# A minibinder against an Actinomycetes acyl-CoA synthetase

The starting design was a 64-residue minibinder that laid its third strand and its helix against an acyl-CoA synthetase from Actinomycetes. All the complexes described here were modelled, and the outcomes drawn from them are predictions rather than measurements.

Target sequence: MADPTASTPSPAPTATARPVKTPDDSRVVLAHIMSEHDTNLYGTIHGGVMMKLIDDAAAAAAGRHADGPAVTVAVDRMSFLAPVRAGDLLSVEAALERAGRTSMTVGVRVTAERWNSAGPTTEVATAFLTFVAIDADGTPREVPALEVSLPGLS

Starting binder: SKSYKMEVGDIILKAEAEKDEDGNLTMSLKARPKDDDDDSLRYSDYLIYYLIYFFDIVEEEVNQ

Here is the predicted structure of the unmutated complex.
Amino acid sequence: MADPTASTPSPAPTATARPVKTPDDSRVVLAHIMSEHDTNLYGTIHGGVMMKLIDDAAAAAAGRHADGPAVTVAVDRMSFLAPVRAGDLLSVEAALERAGRTSMTVGVRVTAERWNSAGPTTEVATAFLTFVAIDADGTPREVPALEVSLPGLS
Amino acid sequence: SKSYKMEVGDIILKAEAEKDEDGNLTMSLKARPKDDDDDSLRYSDYLIYYLIYFFDIVEEEVNQ
Repeated sequence: MADPTASTPSPAPTATARPVKTPDDSRVVLAHIMSEHDTNLYGTIHGGVMMKLIDDAAAAAAGRHADGPAVTVAVDRMSFLAPVRAGDLLSVEAALERAGRTSMTVGVRVTAERWNSAGPTTEVATAFLTFVAIDADGTPREVPALEVSLPGLS
Repeated sequence: SKSYKMEVGDIILKAEAEKDEDGNLTMSLKARPKDDDDDSLRYSDYLIYYLIYFFDIVEEEVNQ
């Protein structure tokens, strides 16, 4: 069958290409006001709450990238950079950093500001977590590739 | 910098922790099944809770 013009980009090698996503396609931001709980010498008593929020945000980003469930298989790095106090407003931002065949590395940044204040935001934690996309049987499945935009264009 | 290896049922956990000069804690946690048979990634449901447990251990040892 002759193709009168091959300049049209429609003839992909696969049918409906869902080939790539960008980090912006899956970015998640969670906001959380830290409530009073047990007091500790450092904001690390909210460490368990913050660690759970980090995992939740990262899982959401991984799930968006994978178009389905994904599970945490490693905490590659989690760093606590400043104390968190009751009444702080946390912003937990997760974005894809890398994607393998079935795996995804998600980067997370956590910032805090005093609730209802015009003060500066402070970075209080960073993390990198690895997820694996799974099918309904819990078996690893393939994910879209990650296209990292050229620096300065996105 | 400290390393921990723990076995919990059919799971092997490896955790690492270090503090920088400002006292900022950095941790990592990896898990794998002892047997790589047909089981899926069930340990993933518990991984964050093991990280929290490990965090408590690190705090206690630093305070000694």

The binder's strand paired with the target's, with L25, M27 and L29 making backbone hydrogen bonds to target F80, M78 and V75, respectively. Alongside it, binder L41, Y43, S44 and L47 covered a patch formed by target V71, T72, V73 and V132. Farther along the helix, binder I48, L51, I52 and F55 gathered around target M51.

## The loop and the paired strands

The first candidate, D36L, replaced a binder loop aspartate that had no lasting contact with the target. In this variant, the binder's predicted hold on the target was stronger, and it became the working design.

The leucine made no steady contact either, but the pose shifted. Binder M27 took over from L25 as the backbone partner of target F80, binder S28 hydrogen-bonded to target S79, and binder N24 moved from target L81 to P83. The benefit was probably indirect, perhaps from a loop that favored this new strand register.

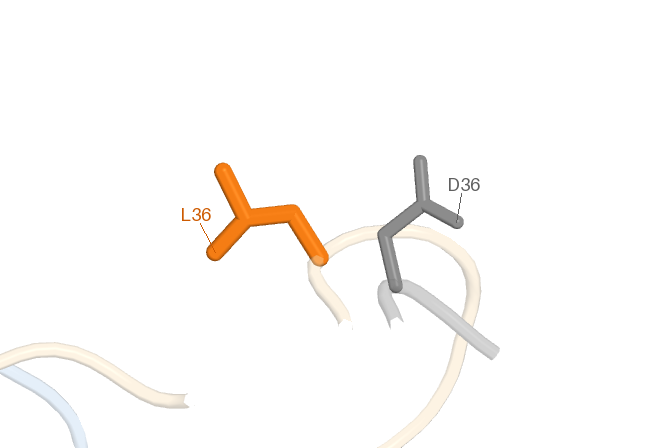
D36L, with the old binder laid onto the new pose, the old side chain gray and the new one orange; target residues, blue in close-ups, are too distant to be drawn here. These views use one predicted model apiece and draw its polar contacts as dashes; the description keeps to bonds found in a majority of the models.

## Along the helix and its neighboring strand

S44A/V58A/N63R changed the helix, where S44 rested on target V71, V58 had no regular partner and N63 lay against target Y42. Upon these swaps, the complex was predicted to form less readily, and they were set aside. A44 and R63 kept the same neighbors, while binder S28 lost its packing against target S79. These contacts did not reveal which swap was responsible.

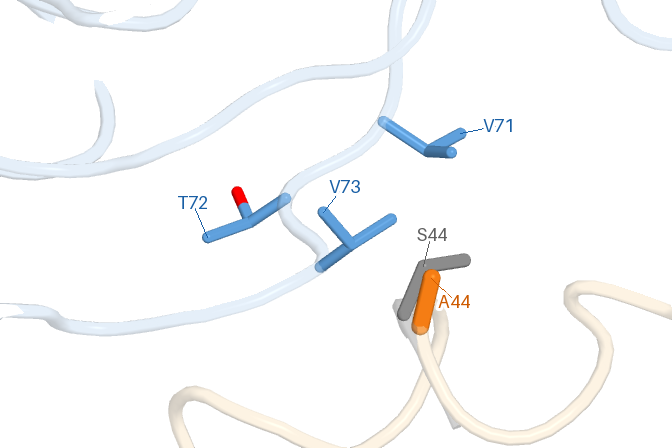
The S44A swap beside target V71, T72 and V73.

In K30F/L41F/E59V, the original K30 had grazed target V75, D76 and R77, and L41 had sat against target V132 and P140. E59 had hydrogen-bonded to target N40 and leaned on Y42. The swaps left a weaker predicted binder and were dropped.

The binder adopted a different pose, with F30 against target A74 and neither F41 nor V59 steadily engaged. Losing anchors near both ends of the helix plausibly outweighed the new contact.

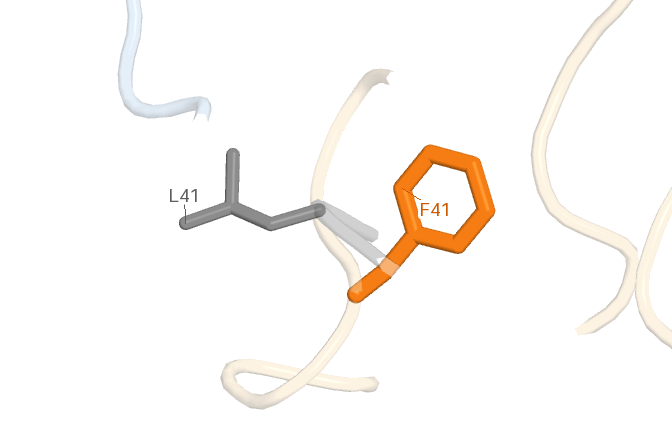
L41F, with the old binder laid onto the new pose and no target residue near enough to draw.

E60A trimmed a helix glutamate that only brushed target Y42. In the E60A variant, the binder's computed hold was essentially unchanged, and the working design stood. The alanine had no steady contact, suggesting that the glutamate had contributed little.

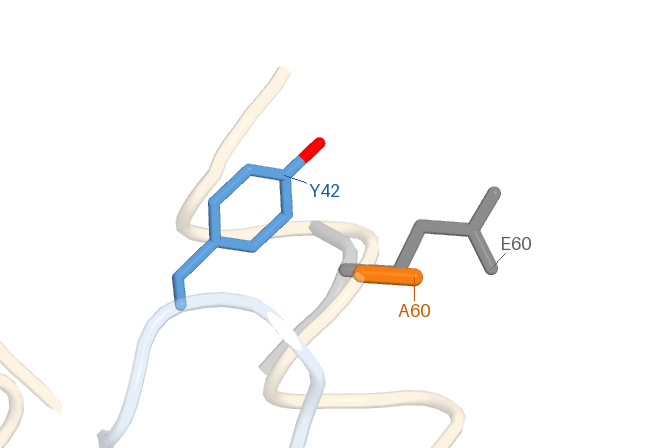
The E60A swap near target Y42.

E60R put a positive charge at the same position on the fringe of target Y42. Upon E60R, the modelled complex formed about as readily, so E60 stayed. Arginine found no lasting partner either. With acidic, neutral and basic residues faring alike, this position probably faced mostly solvent.

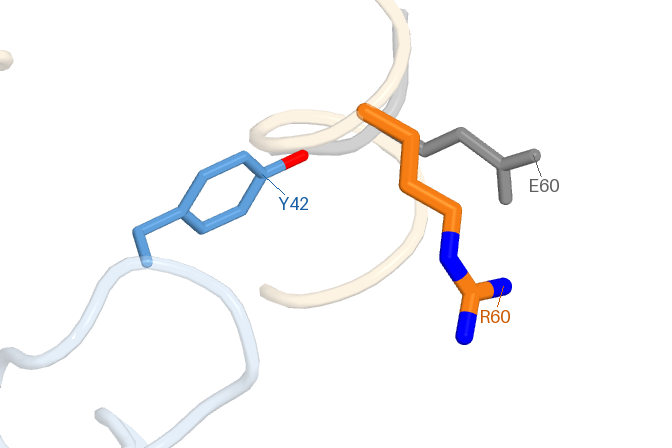
The E60R swap near target Y42.

L51V shortened a binder leucine that rested on target V75. It left an about equally good binder in the prediction and was not adopted. The valine only skimmed target M51 and V75, and binder S28 lost its packing on target S79, but binder L47 gained contacts with target T72 and A74. That repacking may have compensated for the smaller side chain.

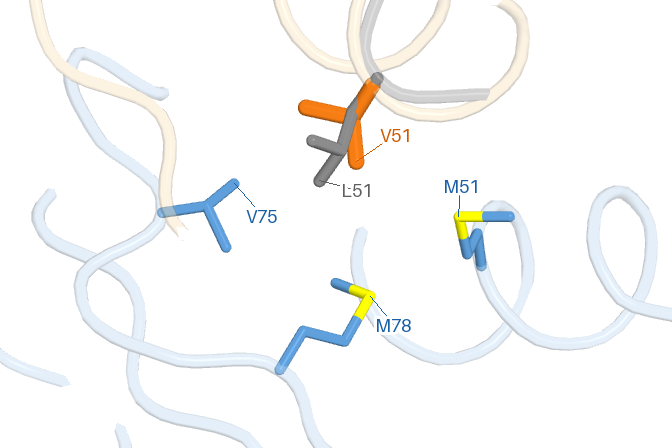
The binder's L51V swap with target M51, V75 and M78.

S44A was then tried alone, changing the serine that lay against target V71. The binder's predicted hold was much the same, and the working design kept its serine. Alanine touched the same valine, so the hydroxyl appeared dispensable against this nonpolar surface.

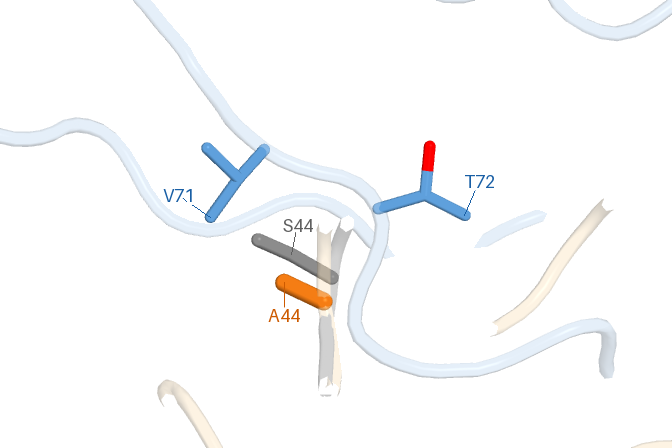
The S44A swap with target V71 and T72.

A31Y enlarged a strand alanine that both nestled against target V75 and shared a backbone hydrogen bond with it. Upon A31Y, the complex was predicted to form far less readily, and alanine stayed.

The tyrosine preserved the backbone bond but lay against target V73 and A74. Binder L47 moved from target V73 to T72, binder Y49 lost target K52, and binder L29 picked up target M51. The ring probably crowded the space where the binder's strand and helix met the target.

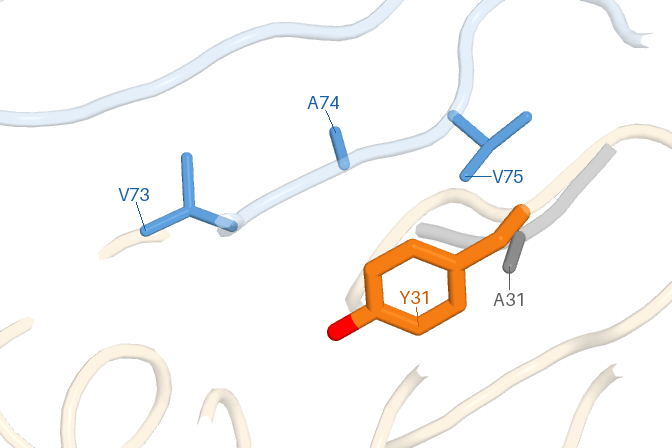
The A31Y swap beside target V73, A74 and V75.

## The strand's edge and the ends of the helix

N24I/I52L/N63W altered N24, which touched target P83; I52, which covered target G48 and M51; and N63, which met target Y42. The combination left a much weaker predicted binder and was discarded.

I24 now touched target L81, L52 kept only target M51, and W63 had no stable contact. The pose slid back toward the starting register, with binder L25 again bonded to target F80 and binder T26 replacing S28 at target S79. That reversal may explain the loss, though no single swap could be blamed.

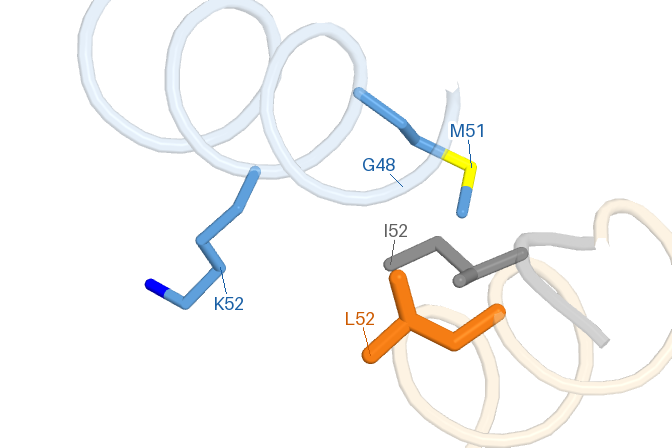
The binder's I52L swap with target G48, M51 and K52.

S28E/S44A/N63R replaced the strand serine that hydrogen-bonded to and rested on target S79, along with the helix residues touching target V71 and Y42. In this variant, the binder's modelled hold was stronger, and all three swaps joined D36L in the working design.

E28 lay against target R77, while A44 and R63 kept their predecessors' partners. Binder Y43 gained packing on target V73 and a hydrogen bond to its backbone, although binder I48 lost target M51. A glutamate beside an arginine offers an appealing electrostatic explanation, especially as S44A/N63R had fared poorly alongside V58A. Still, no salt bridge was seen here, and S28E was never tested alone.

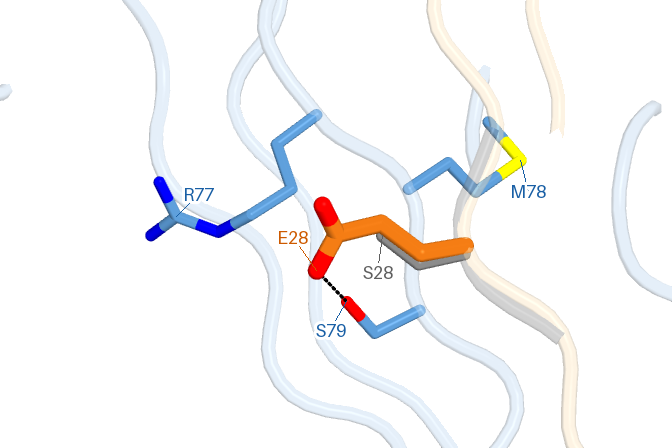
The S28E swap with target R77, M78 and S79.

A31F/I52S/R63F changed the alanine paired with target V75, the isoleucine spanning target G48, M51 and K52, and the arginine on target Y42. Upon these swaps, the computed complex formed far less readily, and none was kept.

F31 retained the contacts with target V75, but S52 hardly reached the target and F63 made no steady contact. Binder Y43 came off target V73 and binder T26 off target L81. A new salt bridge from binder E28 to target R77 did not rescue the candidate. Crowding at position 31 and lost hydrophobic burial at 52 were both plausible causes.

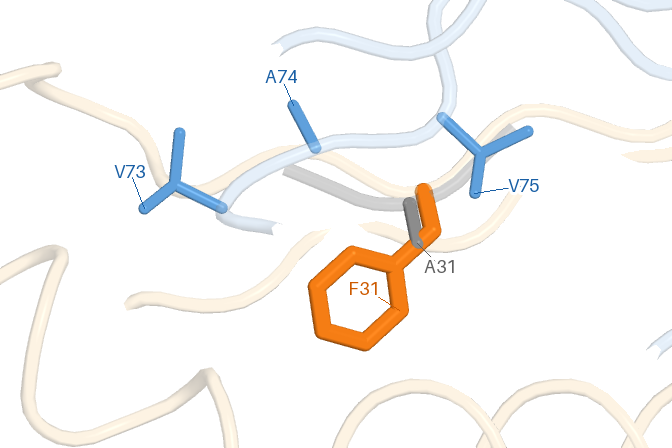
The A31F swap beside target V73, A74 and V75.

T26L exchanged a strand threonine that leaned on target L81. It left a binder predicted to be about as good, so threonine remained. Leucine met the same residue, and the extra hydrophobic surface apparently added little.

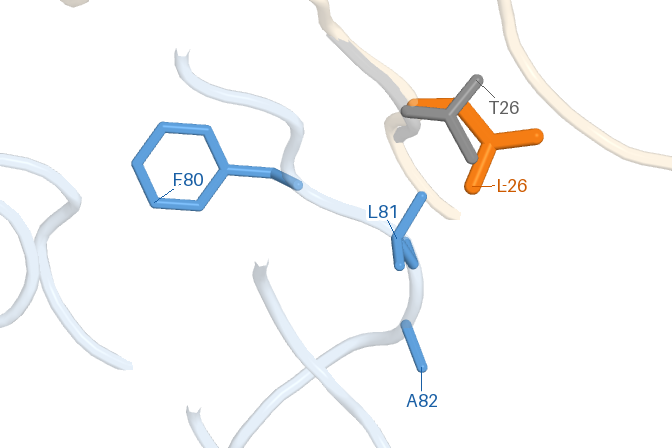
The T26L swap with target F80, L81 and A82.

## The contact face of the helix

Y43P removed the tyrosine that lay on target V73 and hydrogen-bonded to its backbone. In the Y43P variant, the binder's expected hold was weaker, and the swap was rejected. Proline merely brushed target V71. It has neither tyrosine's reach nor its hydroxyl, which likely accounted for the loss.

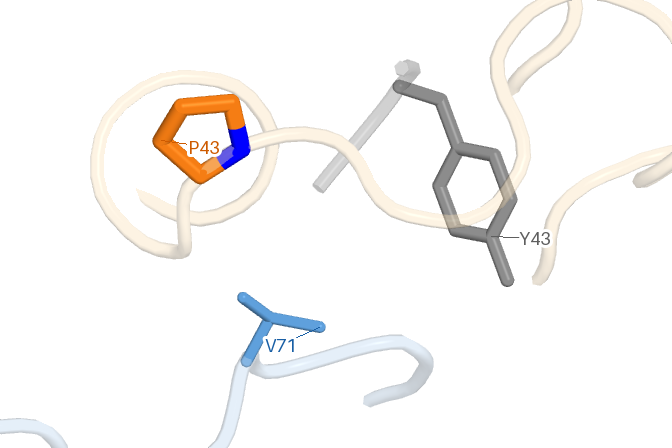
Y43P near target V71, with the old binder laid onto the new pose.

L47W/F55R/R63T replaced L47, on target V73; F55, on target G47, M51 and F80; and R63, on target Y42. Upon these swaps, the complex was predicted to form much less readily, and the working design stood.

W47 spread over target V73 and A74, R55 kept target M51 and F80 but not G47, and T63 had no regular partner. Binder Y43 lost its grip on target V73. The bulky tryptophan may have displaced it, and a charge in the nonpolar site around position 55 was probably costly too, but the effects could not be separated.

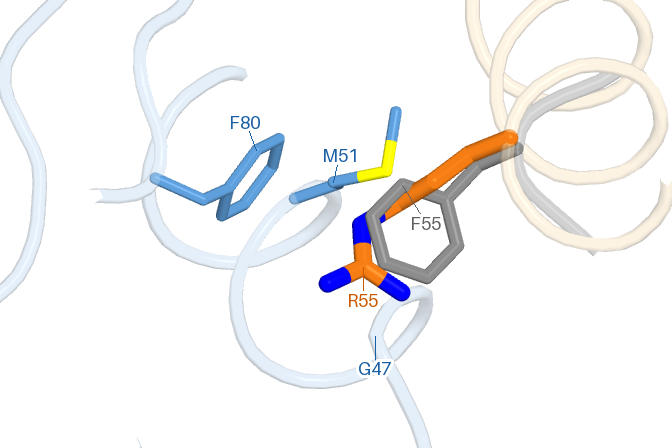
The F55R swap with target G47, M51 and F80.

N24Y/F55Y/V62F placed new aromatics at N24, beside target P83; at F55, against target G47, M51 and F80; and at V62, which had no steady contact. The swaps left a weaker binder in the model and were not retained.

Y24 and Y55 kept the old contacts, F62 stayed unengaged, and binder Y43 lost its hydrogen bond to target V73. Burying a hydroxyl at position 55 might have carried a penalty, though the contacts offered little explanation.

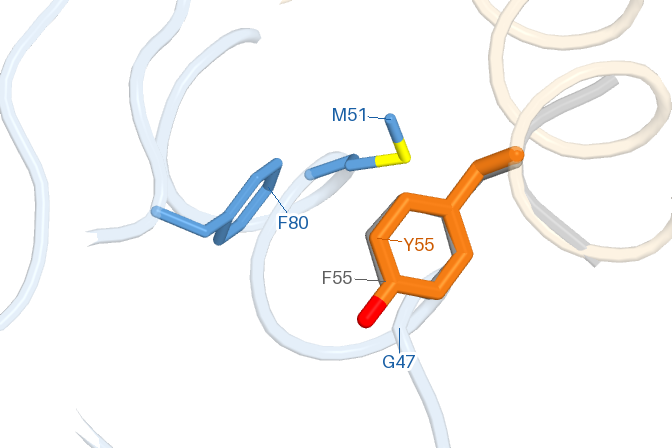
The F55Y swap with target G47, M51 and F80.

In L25M/L41R/F55I, the old L25 had grazed target F80, L41 had rested on target V132, and F55 had covered target G47, M51 and F80. This variant's predicted hold was far weaker, and it was dropped.

M25 made no lasting contact, R41 moved to target P140, and I55 kept the phenylalanine's neighbors. Despite some new packing elsewhere, binder Y43 lost its hydrogen bond and binder I52 lost target K52. Either the charge at 41 or the smaller, branched side chain at 55 could have unsettled the helix.

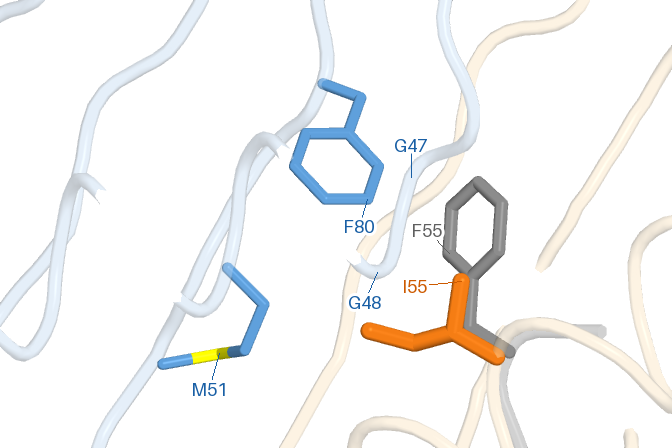
The F55I swap with target G47, G48, M51 and F80.

I48T put a smaller, polar residue in place of the isoleucine lying against target D55. Upon I48T, the modelled complex formed less readily, so isoleucine stayed. Threonine scarcely reached the aspartate, binder Y43 lost its hydrogen bond, and binder I52 left target K52. Even beside a charged residue, filling the space seemed to matter more than offering a hydroxyl.

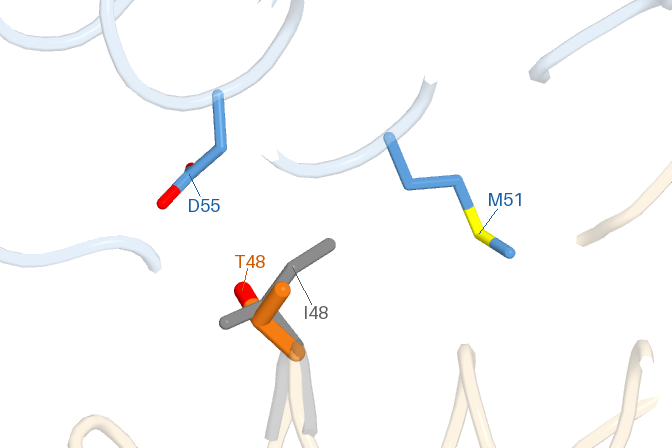
The I48T swap with target M51 and D55.

L47F enlarged the leucine seated on target V73. It left a far weaker predicted binder and was not carried forward.

The ring touched target T72, V73, A74 and V75, and binder I48 and L51 gained contacts as well. However, binder A31 lost its packing on target V75, and binder Y43 lost both its packing and its hydrogen bond at target V73. The phenylalanine seems to have won its contacts by displacing better-fitting neighbors.

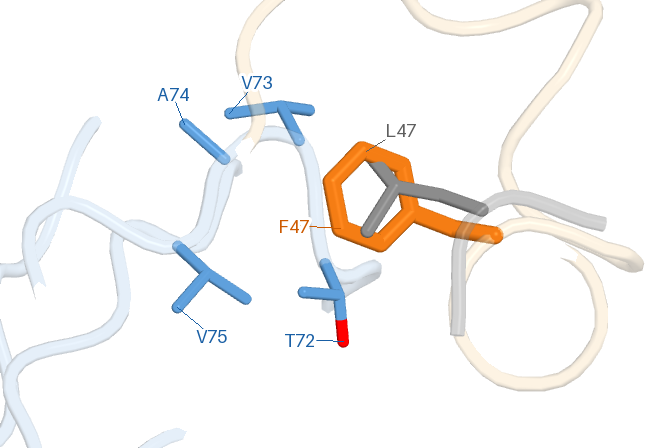
The L47F swap with target T72, V73, A74 and V75.

## The interface as a whole

The best design was D36L/S28E/S44A/N63R. It was predicted to bind far better than the start, with a confidently modelled interface.

Final binder: SKSYKMEVGDIILKAEAEKDEDGNLTMELKARPKDLDDDSLRYADYLIYYLIYFFDIVEEEVRQ

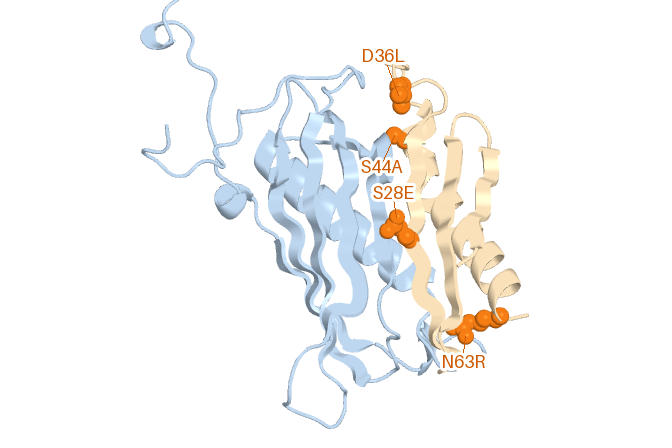
The whole final complex, with the target pale blue, the binder pale orange and the side chains that differ from the start as orange spheres.

The predictions favored a strand paired in the shifted register, with binder M27, L29 and A31 bonded through their backbones to target F80, M78 and V75. That register arrived with leucine at loop position 36, away from the interface. Position 31 did best small, and glutamate at 28, beside target R77, was part of a favorable combination.

On the helix, they favored closely fitted hydrophobic side chains: leucine at 47 on target V73, isoleucine at 48 against target D55, and tyrosine at 43 reaching the backbone of target V73. Evidence from combined swaps also supported keeping binder I52 and F55 around target M51, binder L41 on target V132, and binder E59 at target N40 and Y42. Binder positions 26, 44, 51 and 60 tolerated the single swaps tried.

The changes to avoid, by these predictions, were aromatic bulk at binder positions 31 and 47, loss of the tyrosine at 43, and a smaller polar residue at 48. Less certainly, they also disfavored polar or charged residues at 41, 52 and 55.